The target was hydroxymethylglutaryl-CoA reductase from an Anaerolineae bacterium.

Target sequence, possibly a single domain: MPKVPAFLLKKLYVKDSLRATDDGFSLTIKNTLAPGTITHVRAVVLDGQEIAVERIAIGRGENQRPAVRITPQTPFIFNLNEEAQVWVKGTRLTAGRHQLLVKVTTKEVGDLDIPVEDEYRE

Starting nanobody, numbered sequentially along the chain: QVQLVESGGGLVRTGGSLRLSCAASGSNVNIYITKWYRQAPGLQREWIATIFKNGPKIYASSVEGRFTGSRENEETVYLYLNNLEPEDTAVYYCEVLIESDSDDYWGQGTQVTVSS

The two are predicted to dock like this:
């Protein structure tokens, strides 16, 4: 199956979008590739540590949807040029550089591991 | 600086075919992503295809099976339009992303007119 190169997936991350939340953090992804149908959120990996899917939500603005409820029957529709937030609960970012992978499955191209690298300032 | 030119549009009858071309010029041009759009009069621009270099080709449902994107070389990509219908009448645009540049580049469009 043809793969989307990682350097192109890196461009989906909105720079400087790491934000502290009440119980963790969020980041923003903008879909600049093609309309997408997310059927599964597999994990978020933060600095090499996998975050369980139960602690993840995907949303637009204030509307969060638990990642565990994203299934092929109830997918997350992610249109071209839309922004979405990935929310992670129960883990706070420390100041400094972080690396993440947002691991999702799409109807259109299968599994994607979206790399995120950015500086977080408290 | 990169310049981008679409060409290959024209007037065809229903059921006809056209090949659109998207050509980038400049130093060290290497097209990695081509997105194709079209805009009919009075309507919003519609995404119709995303073509990755050495990767998947993704099409809007309205054109899937009829339109095929291909990469000719680093500087030129094609969109083959087959089994055209009057509803395909529009100005067609390409947008490209080049590996060495963070900016997207757009052409001025090429008119496709499909008569019944």
């Amino acid at each position: 199956m043809p793969k989307v190169p990682a350097f192109l997936l890196k461009k989906l991350y909105v720079k400087d979008s790491l934000r502290a939340t009440d119980d963790g953090f969020s980041l923003t992804i903008k879909n600049t590739l093609a309309p997408g149908t997310i059927t599964h959120v597999r994990a978020v990996v933060l600095d090499g540590q996998e975050i369980a899917v139960e602690r993840i939500a995907i949303g637009r603005g204030e509307n969060q949807r638990p990642a565990v409820r994203i299934t092929p029957q109830t997918p997350f529709i992610f249109n071209l040029n839309e922004e979405a937030q990935v929310w992670v609960k129960g883990t706070r970012l420390t100041a400094g550089r972080h690396q993440l992978l947002v691991k999702v499955t799409t109807k259109e191209v299968g599994d994607l591991d979206i790399p995120v690298e950015d500086e977080y300032r408290e | 600086q990169v310049q981008l030119v679409e060409s290959g549009g024209g007037l065809v009858r229903t059921g006809g075919s056209l090949r659109l071309s998207c050509a980038a010029s400049g130093s060290n041009v290497n097209i990695y992503i081509t997105k194709w759009y079209r805009q009919a009069p009075g309507l919003q621009r519609e995404w119709i295809a995303t073509i990755f270099k050495n990767g998947p080709k993704i099409y809007a449902s309205s054109v899937e099976g009829r339109f095929t994107g291909s990469r000719e070389n680093e500087e030129t990509v094609y969109l083959y339009l087959n089994n055209l219908e009057p509803e395909d009448t529009a100005v067609y645009y390409c947008e490209v992303l080049i590996e060495s540049d963070s900016d997207d580049y757009w052409g001025q469009g090429t008119q496709v007119t499909v008569s019944s």

All structures and all effects of the edits were computational predictions, not measurements.

The first variant, P56Y+L97F, was predicted to destabilize the complex greatly relative to the starting design. P56 in CDR2 had rested against target P2, V4 and V109, and L97 in CDR3 against target K11. With aromatic rings at both positions, the binder could not be placed reliably. Crowding was a plausible cause, but neither edit was isolated.

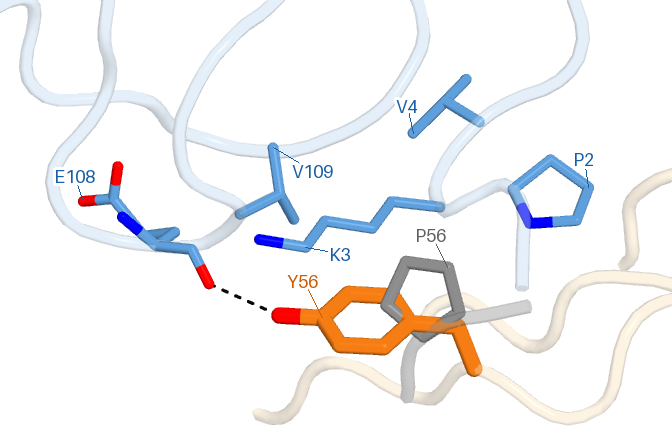
P56Y near target P2, K3, V4, E108 and V109, with the old side chain in gray, the new one in orange and target residues in blue. Only one of the repeated predictions is pictured each time, with dashes for its possible hydrogen bonds; the text goes by what most predictions agree on, which may be fewer bonds.

S102Y, in CDR3, came out behind in the prediction. The serine had made no consistent contact, whereas the tyrosine lay against target F7 and formed a hydrogen bond through its backbone to target K11. These added contacts did not explain the setback.

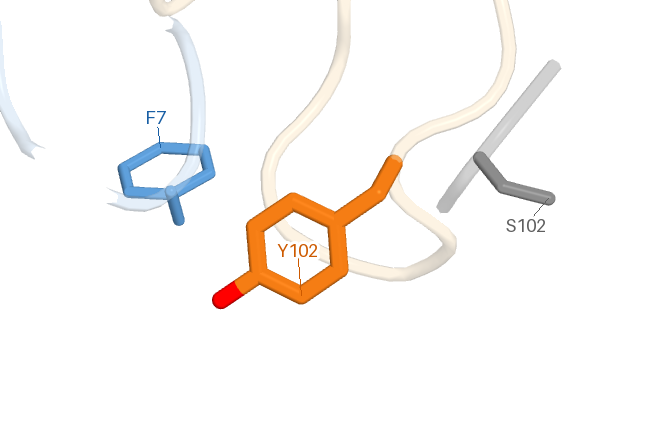
S102Y beside target F7, with the old binder superimposed on the new pose.

Y32F, in CDR1, was predicted to destabilize the complex. The ring still met F7 and L8 on the target helix, but binder P56 lost its contact with target P2. Since the edit removed only a hydroxyl, a polar group may have been useful at position 32, although no hydrogen bond to the target was seen there.

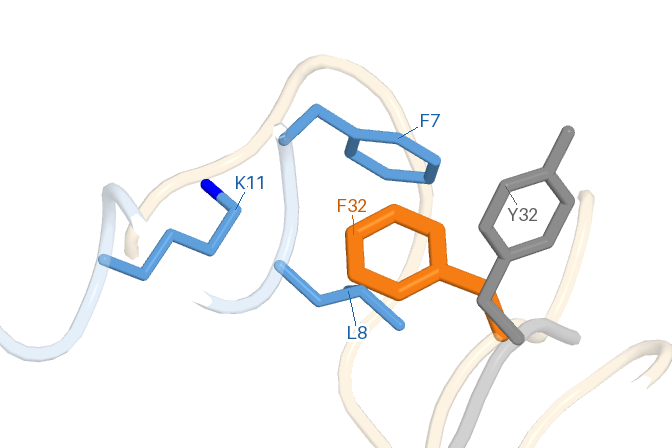
Y32F with target F7, L8 and K11.

With I58F+S102N, the prediction fell far behind the starting design. I58 in CDR2 had contacted target A34 and V109, while binder S102 had no regular partner. The variant had no dependable binding geometry. A rigid ring may have fitted poorly where the branched isoleucine sat, though a contribution from S102N could not be excluded.

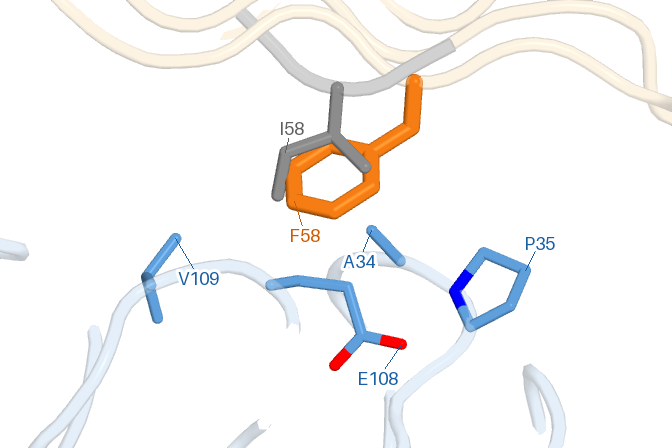
I58F near target A34, P35, E108 and V109.

The single edit L97V came out behind in the prediction. Leucine had leaned on target K11, whose long side chain offers a nonpolar surface, but the shorter valine only grazed target L8 and K11. Elsewhere, binder Y32 gained target P5 and binder P56 lost target V4. Position 97 appeared to need the reach of leucine.

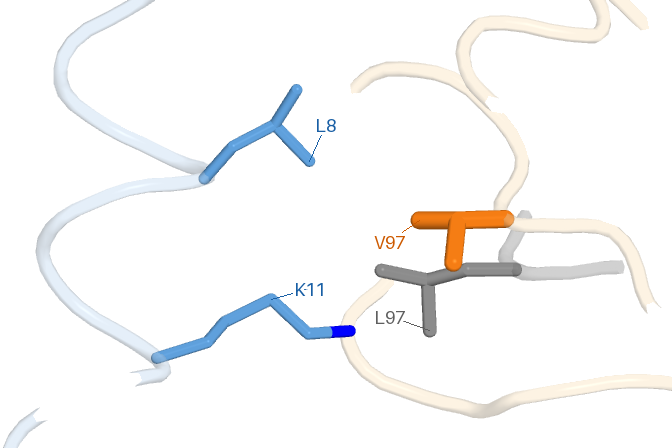
L97V next to target L8 and K11.

For F52R+P56I, a large destabilization was predicted. F52 in CDR2 had occupied a hydrophobic patch formed by target V4, L8 and L33, with binder P56 alongside, and the variant could not be positioned with confidence. Burying a charged arginine in that patch would probably be costly, although the proline was lost at the same time.

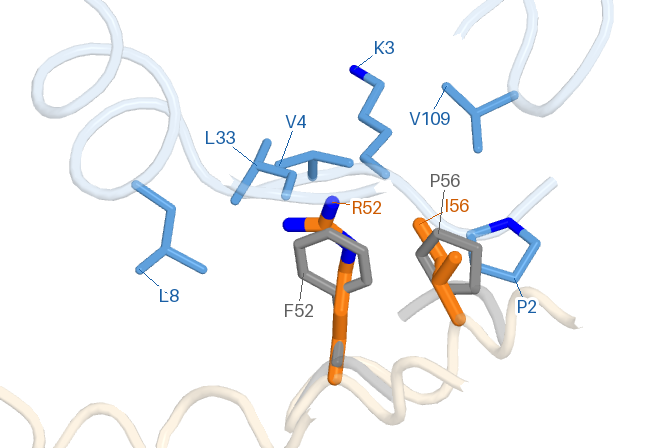
F52R+P56I overlaid on the earlier design's pose, with target P2, K3, V4, L8, L33 and V109.

Y32G+P56E also finished far behind in the prediction. It removed the ring that had covered target F7 and L8 and put a carboxylate where proline had met nonpolar target P2, V4 and V109. Either change might have accounted for the absence of a well-defined complex.

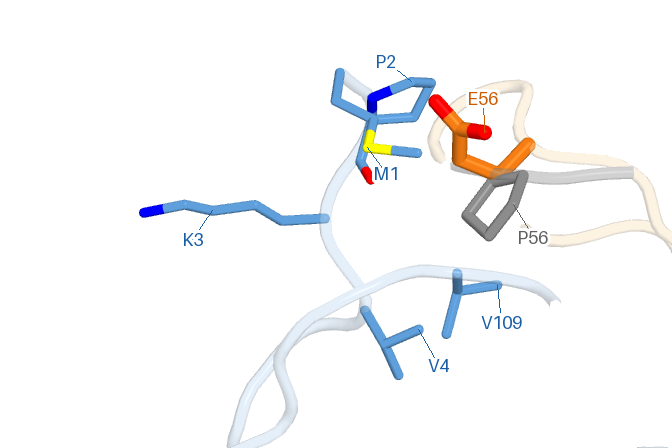
P56E overlaid on the earlier design's pose, among target M1, P2, K3, V4 and V109.

On its own, F52Y was predicted to destabilize the complex. Tyrosine kept the contact with target V4 but gave up target L8 and L33. Binder T50 no longer lay against target L33, and binder P56 lost target P2 and V4, while binder L97 gained target L8. The hydrophobic patch seemed to tolerate the added hydroxyl poorly.

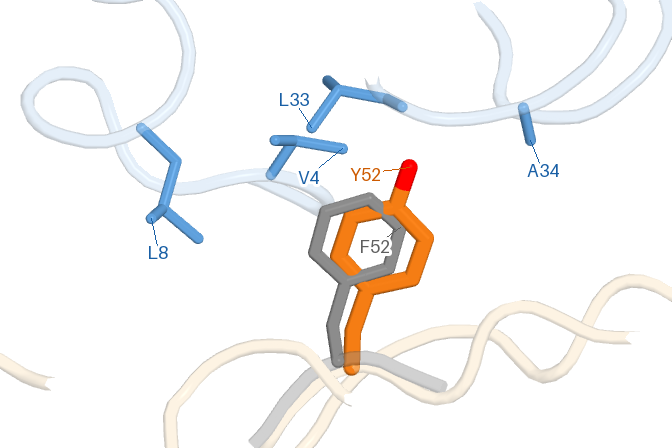
F52Y with target V4, L8, L33 and A34.

P56G+E99D came out far behind in the prediction. Binder E99, in CDR3, had made no persistent contact, whereas glycine at 56 removed the ring that touched target P2, V4 and V109 and allowed more backbone freedom. The binder's placement became uncertain. P56G was the likelier cause, though it was not tested alone.

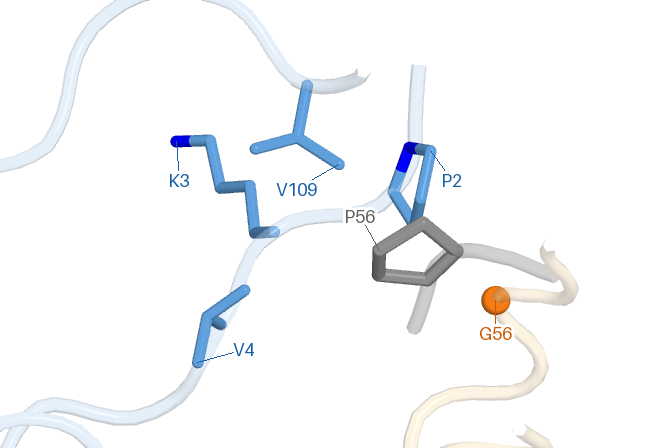
P56G near target P2, K3, V4 and V109.

I33V, in CDR1, was predicted to stabilize the complex, and this variant replaced the starting design as the current lead. Valine, one carbon smaller, retained the contact with target L8, which gained binder L97 as a partner and lost binder Y32. The smaller side chain may have let the target helix settle more comfortably against the binder.

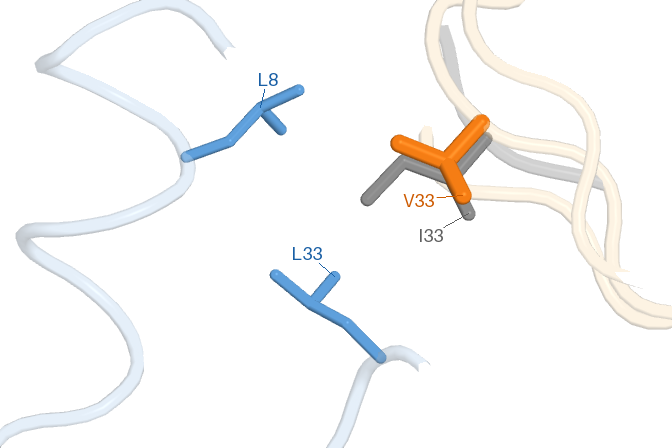
I33V beside target L8 and L33.

F52Y was then repeated on the I33V background, where the prediction put it far behind the current lead. Position 52 again kept target V4 and lost target L8 and L33, and this time binder I58 lost target A34. The same local loss on two backgrounds supported the inference that a hydroxyl did not suit this patch.

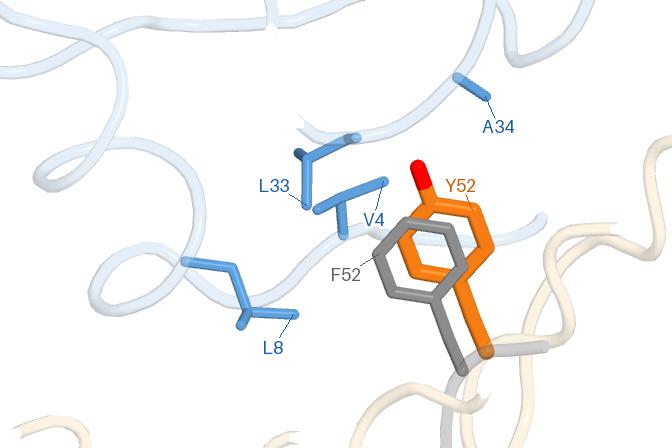
F52Y among target V4, L8, L33 and A34.

Y32R+F52V came out ahead in the prediction, and both edits joined I33V in the current lead. Arginine preserved the contact with target F7, as suits a side chain that can lie along an aromatic ring. Valine kept target L8 but exchanged target V4 and L33 for P5, and binder L97 lost target L8. Neither binder position therefore required an aromatic residue, although the gain could not be assigned to one edit.

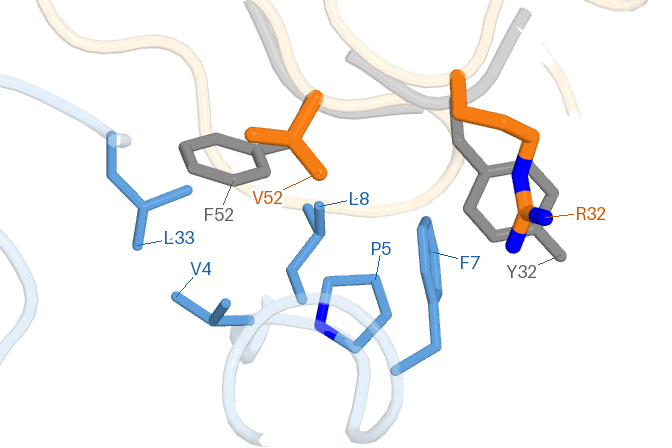
Y32R+F52V with target V4, P5, F7, L8 and L33.

V33T+V52L was predicted to destabilize the complex strongly. Threonine only brushed target L8, which valine at 33 had contacted steadily, while leucine at 52 held target L8 and traded target P5 for V4. Threonine resembles valine in shape, so its hydroxyl beside a target leucine was a plausible liability, but a poor fit of binder L52 was also possible.

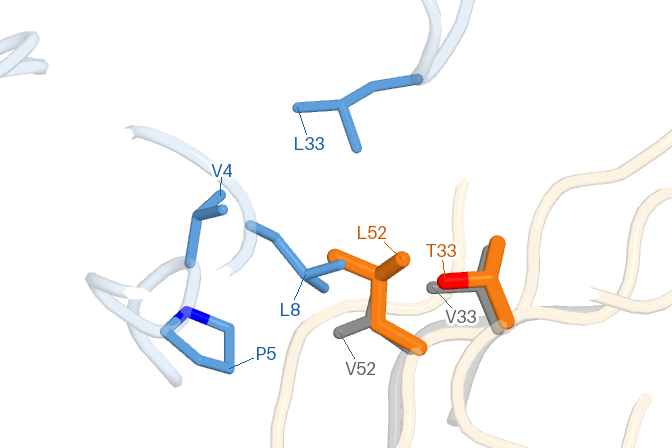
V33T+V52L near target V4, P5, L8 and L33.

For N30D+P56V, the prediction came out behind the current lead. Position 30 in CDR1 had no consistent contact before or after. Proline at 56 had touched target V4 and V109, whereas valine touched target P2 and V4. Binder N54 gained a hydrogen bond to the backbone of target K3 and a contact with target P5. These additions apparently did not offset the loss of the proline or the cost of the new charge.

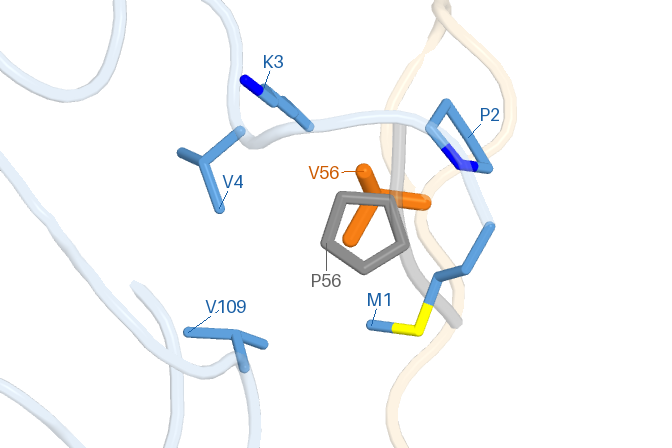
P56V with target M1, P2, K3, V4 and V109.

R32Y+P56W brought a large predicted destabilization. The restored tyrosine reached target L8 and K11 as well as F7, but tryptophan kept only target V4. Target V109 lost both binder positions 56 and 58, and binder V52 lost target P5. The bulky indole may have pushed CDR2 away from its earlier seat.

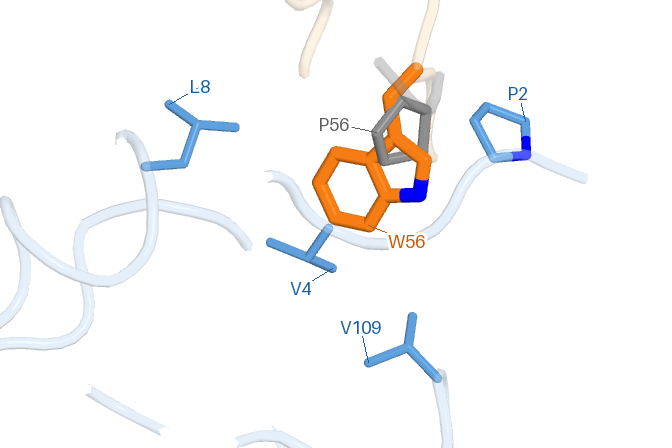
P56W near target P2, V4, L8 and V109, with the old binder superimposed on the new pose.

T50I+P56S fell far behind the current lead in the prediction. T50 in CDR2 had both touched target L33 and hydrogen-bonded to its backbone. Isoleucine has no hydroxyl for such a bond, and serine at 56 offers less nonpolar surface than proline. No reliable arrangement of the two chains emerged, and either edit could have been responsible.

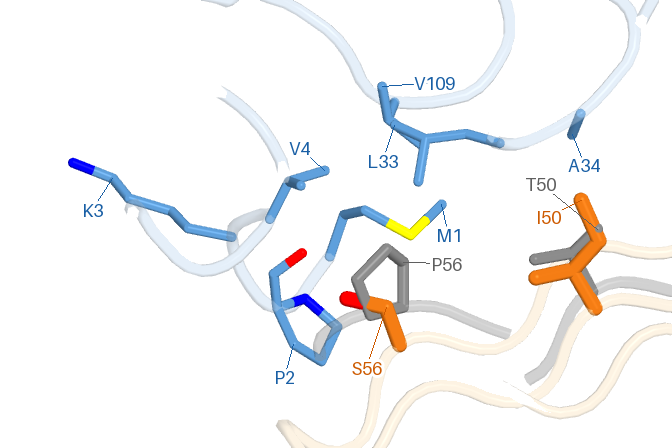
T50I+P56S overlaid on the earlier design's pose, with target residues including V4, L33, A34 and V109.

R32H+V52M was predicted to stabilize the complex, and both edits were carried forward. Histidine maintained the contact with target F7. Methionine kept target L8 and met target V4 in place of P5, while binder V33 gained target L33. Leucine at 52 had reached the same partners as methionine, so the gain may have reflected methionine's flexibility, the retained V33 or the new histidine; the variants did not separate these.

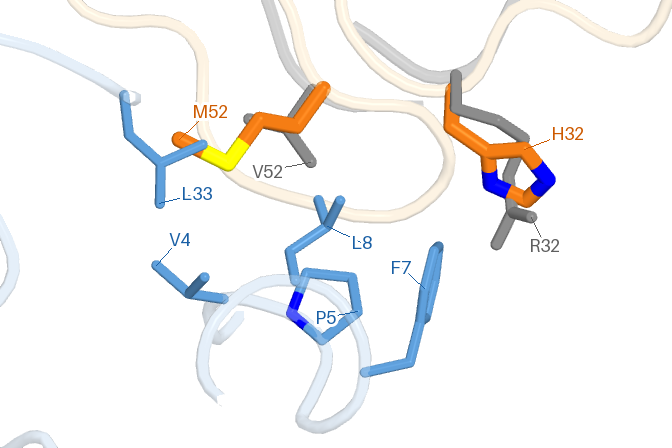
R32H+V52M with target V4, P5, F7, L8 and L33.

This variant was the best overall. It differed from the start by Y32H+I33V+F52M, came out far ahead of it in the prediction, and had a confidently modelled interface.

Final nanobody sequence: QVQLVESGGGLVRTGGSLRLSCAASGSNVNIHVTKWYRQAPGLQREWIATIMKNGPKIYASSVEGRFTGSRENEETVYLYLNNLEPEDTAVYYCEVLIESDSDDYWGQGTQVTVSS

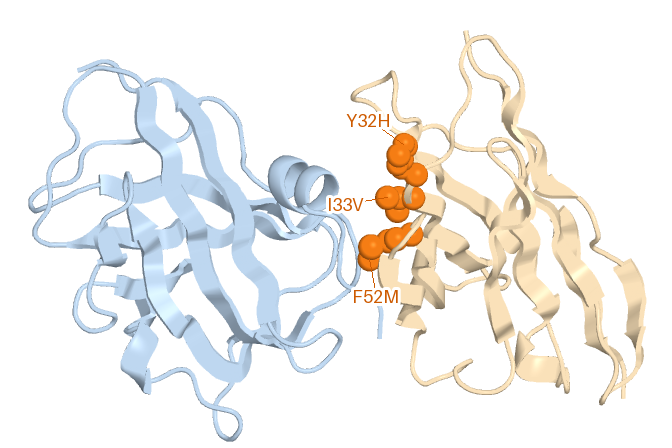
The whole final complex, with the target in pale blue, the binder in pale orange and side chains that differ from the start as orange spheres.

Overall, the predictions favored a binder that covered target V4, L8 and L33 with well-fitted nonpolar side chains: valine at 33, the only improvement traced to a single edit, and methionine at 52. Against target F7, they favored a residue at 32 combining a flat surface with polar groups, with histidine in the best design. Proline at 56 and isoleucine at 58 covered the area around target V109, and leucine at 97 reached target K11. Binder K35 and T50 supplied hydrogen bonds to the backbone of target T32 and L33, respectively. The framework aromatics Y37 and W47 met target L80, with W47 also covering target A34 and P35, although binder K35, Y37 and W47 were never varied.

The predictions disfavored tyrosine at binder positions 52 and 102, phenylalanine at 32 and valine at 97. Paired edits gave less direct evidence against a charge at 52, a hydroxyl at 33, a ring at 58 and loss of the hydroxyl at 50. Every variant that replaced P56 came out behind, though always with a second edit. Extra bulk or extra contacts were no guarantee of predicted stability, and the best results came from reshaping existing contacts with the target helix while leaving the surrounding residues in place.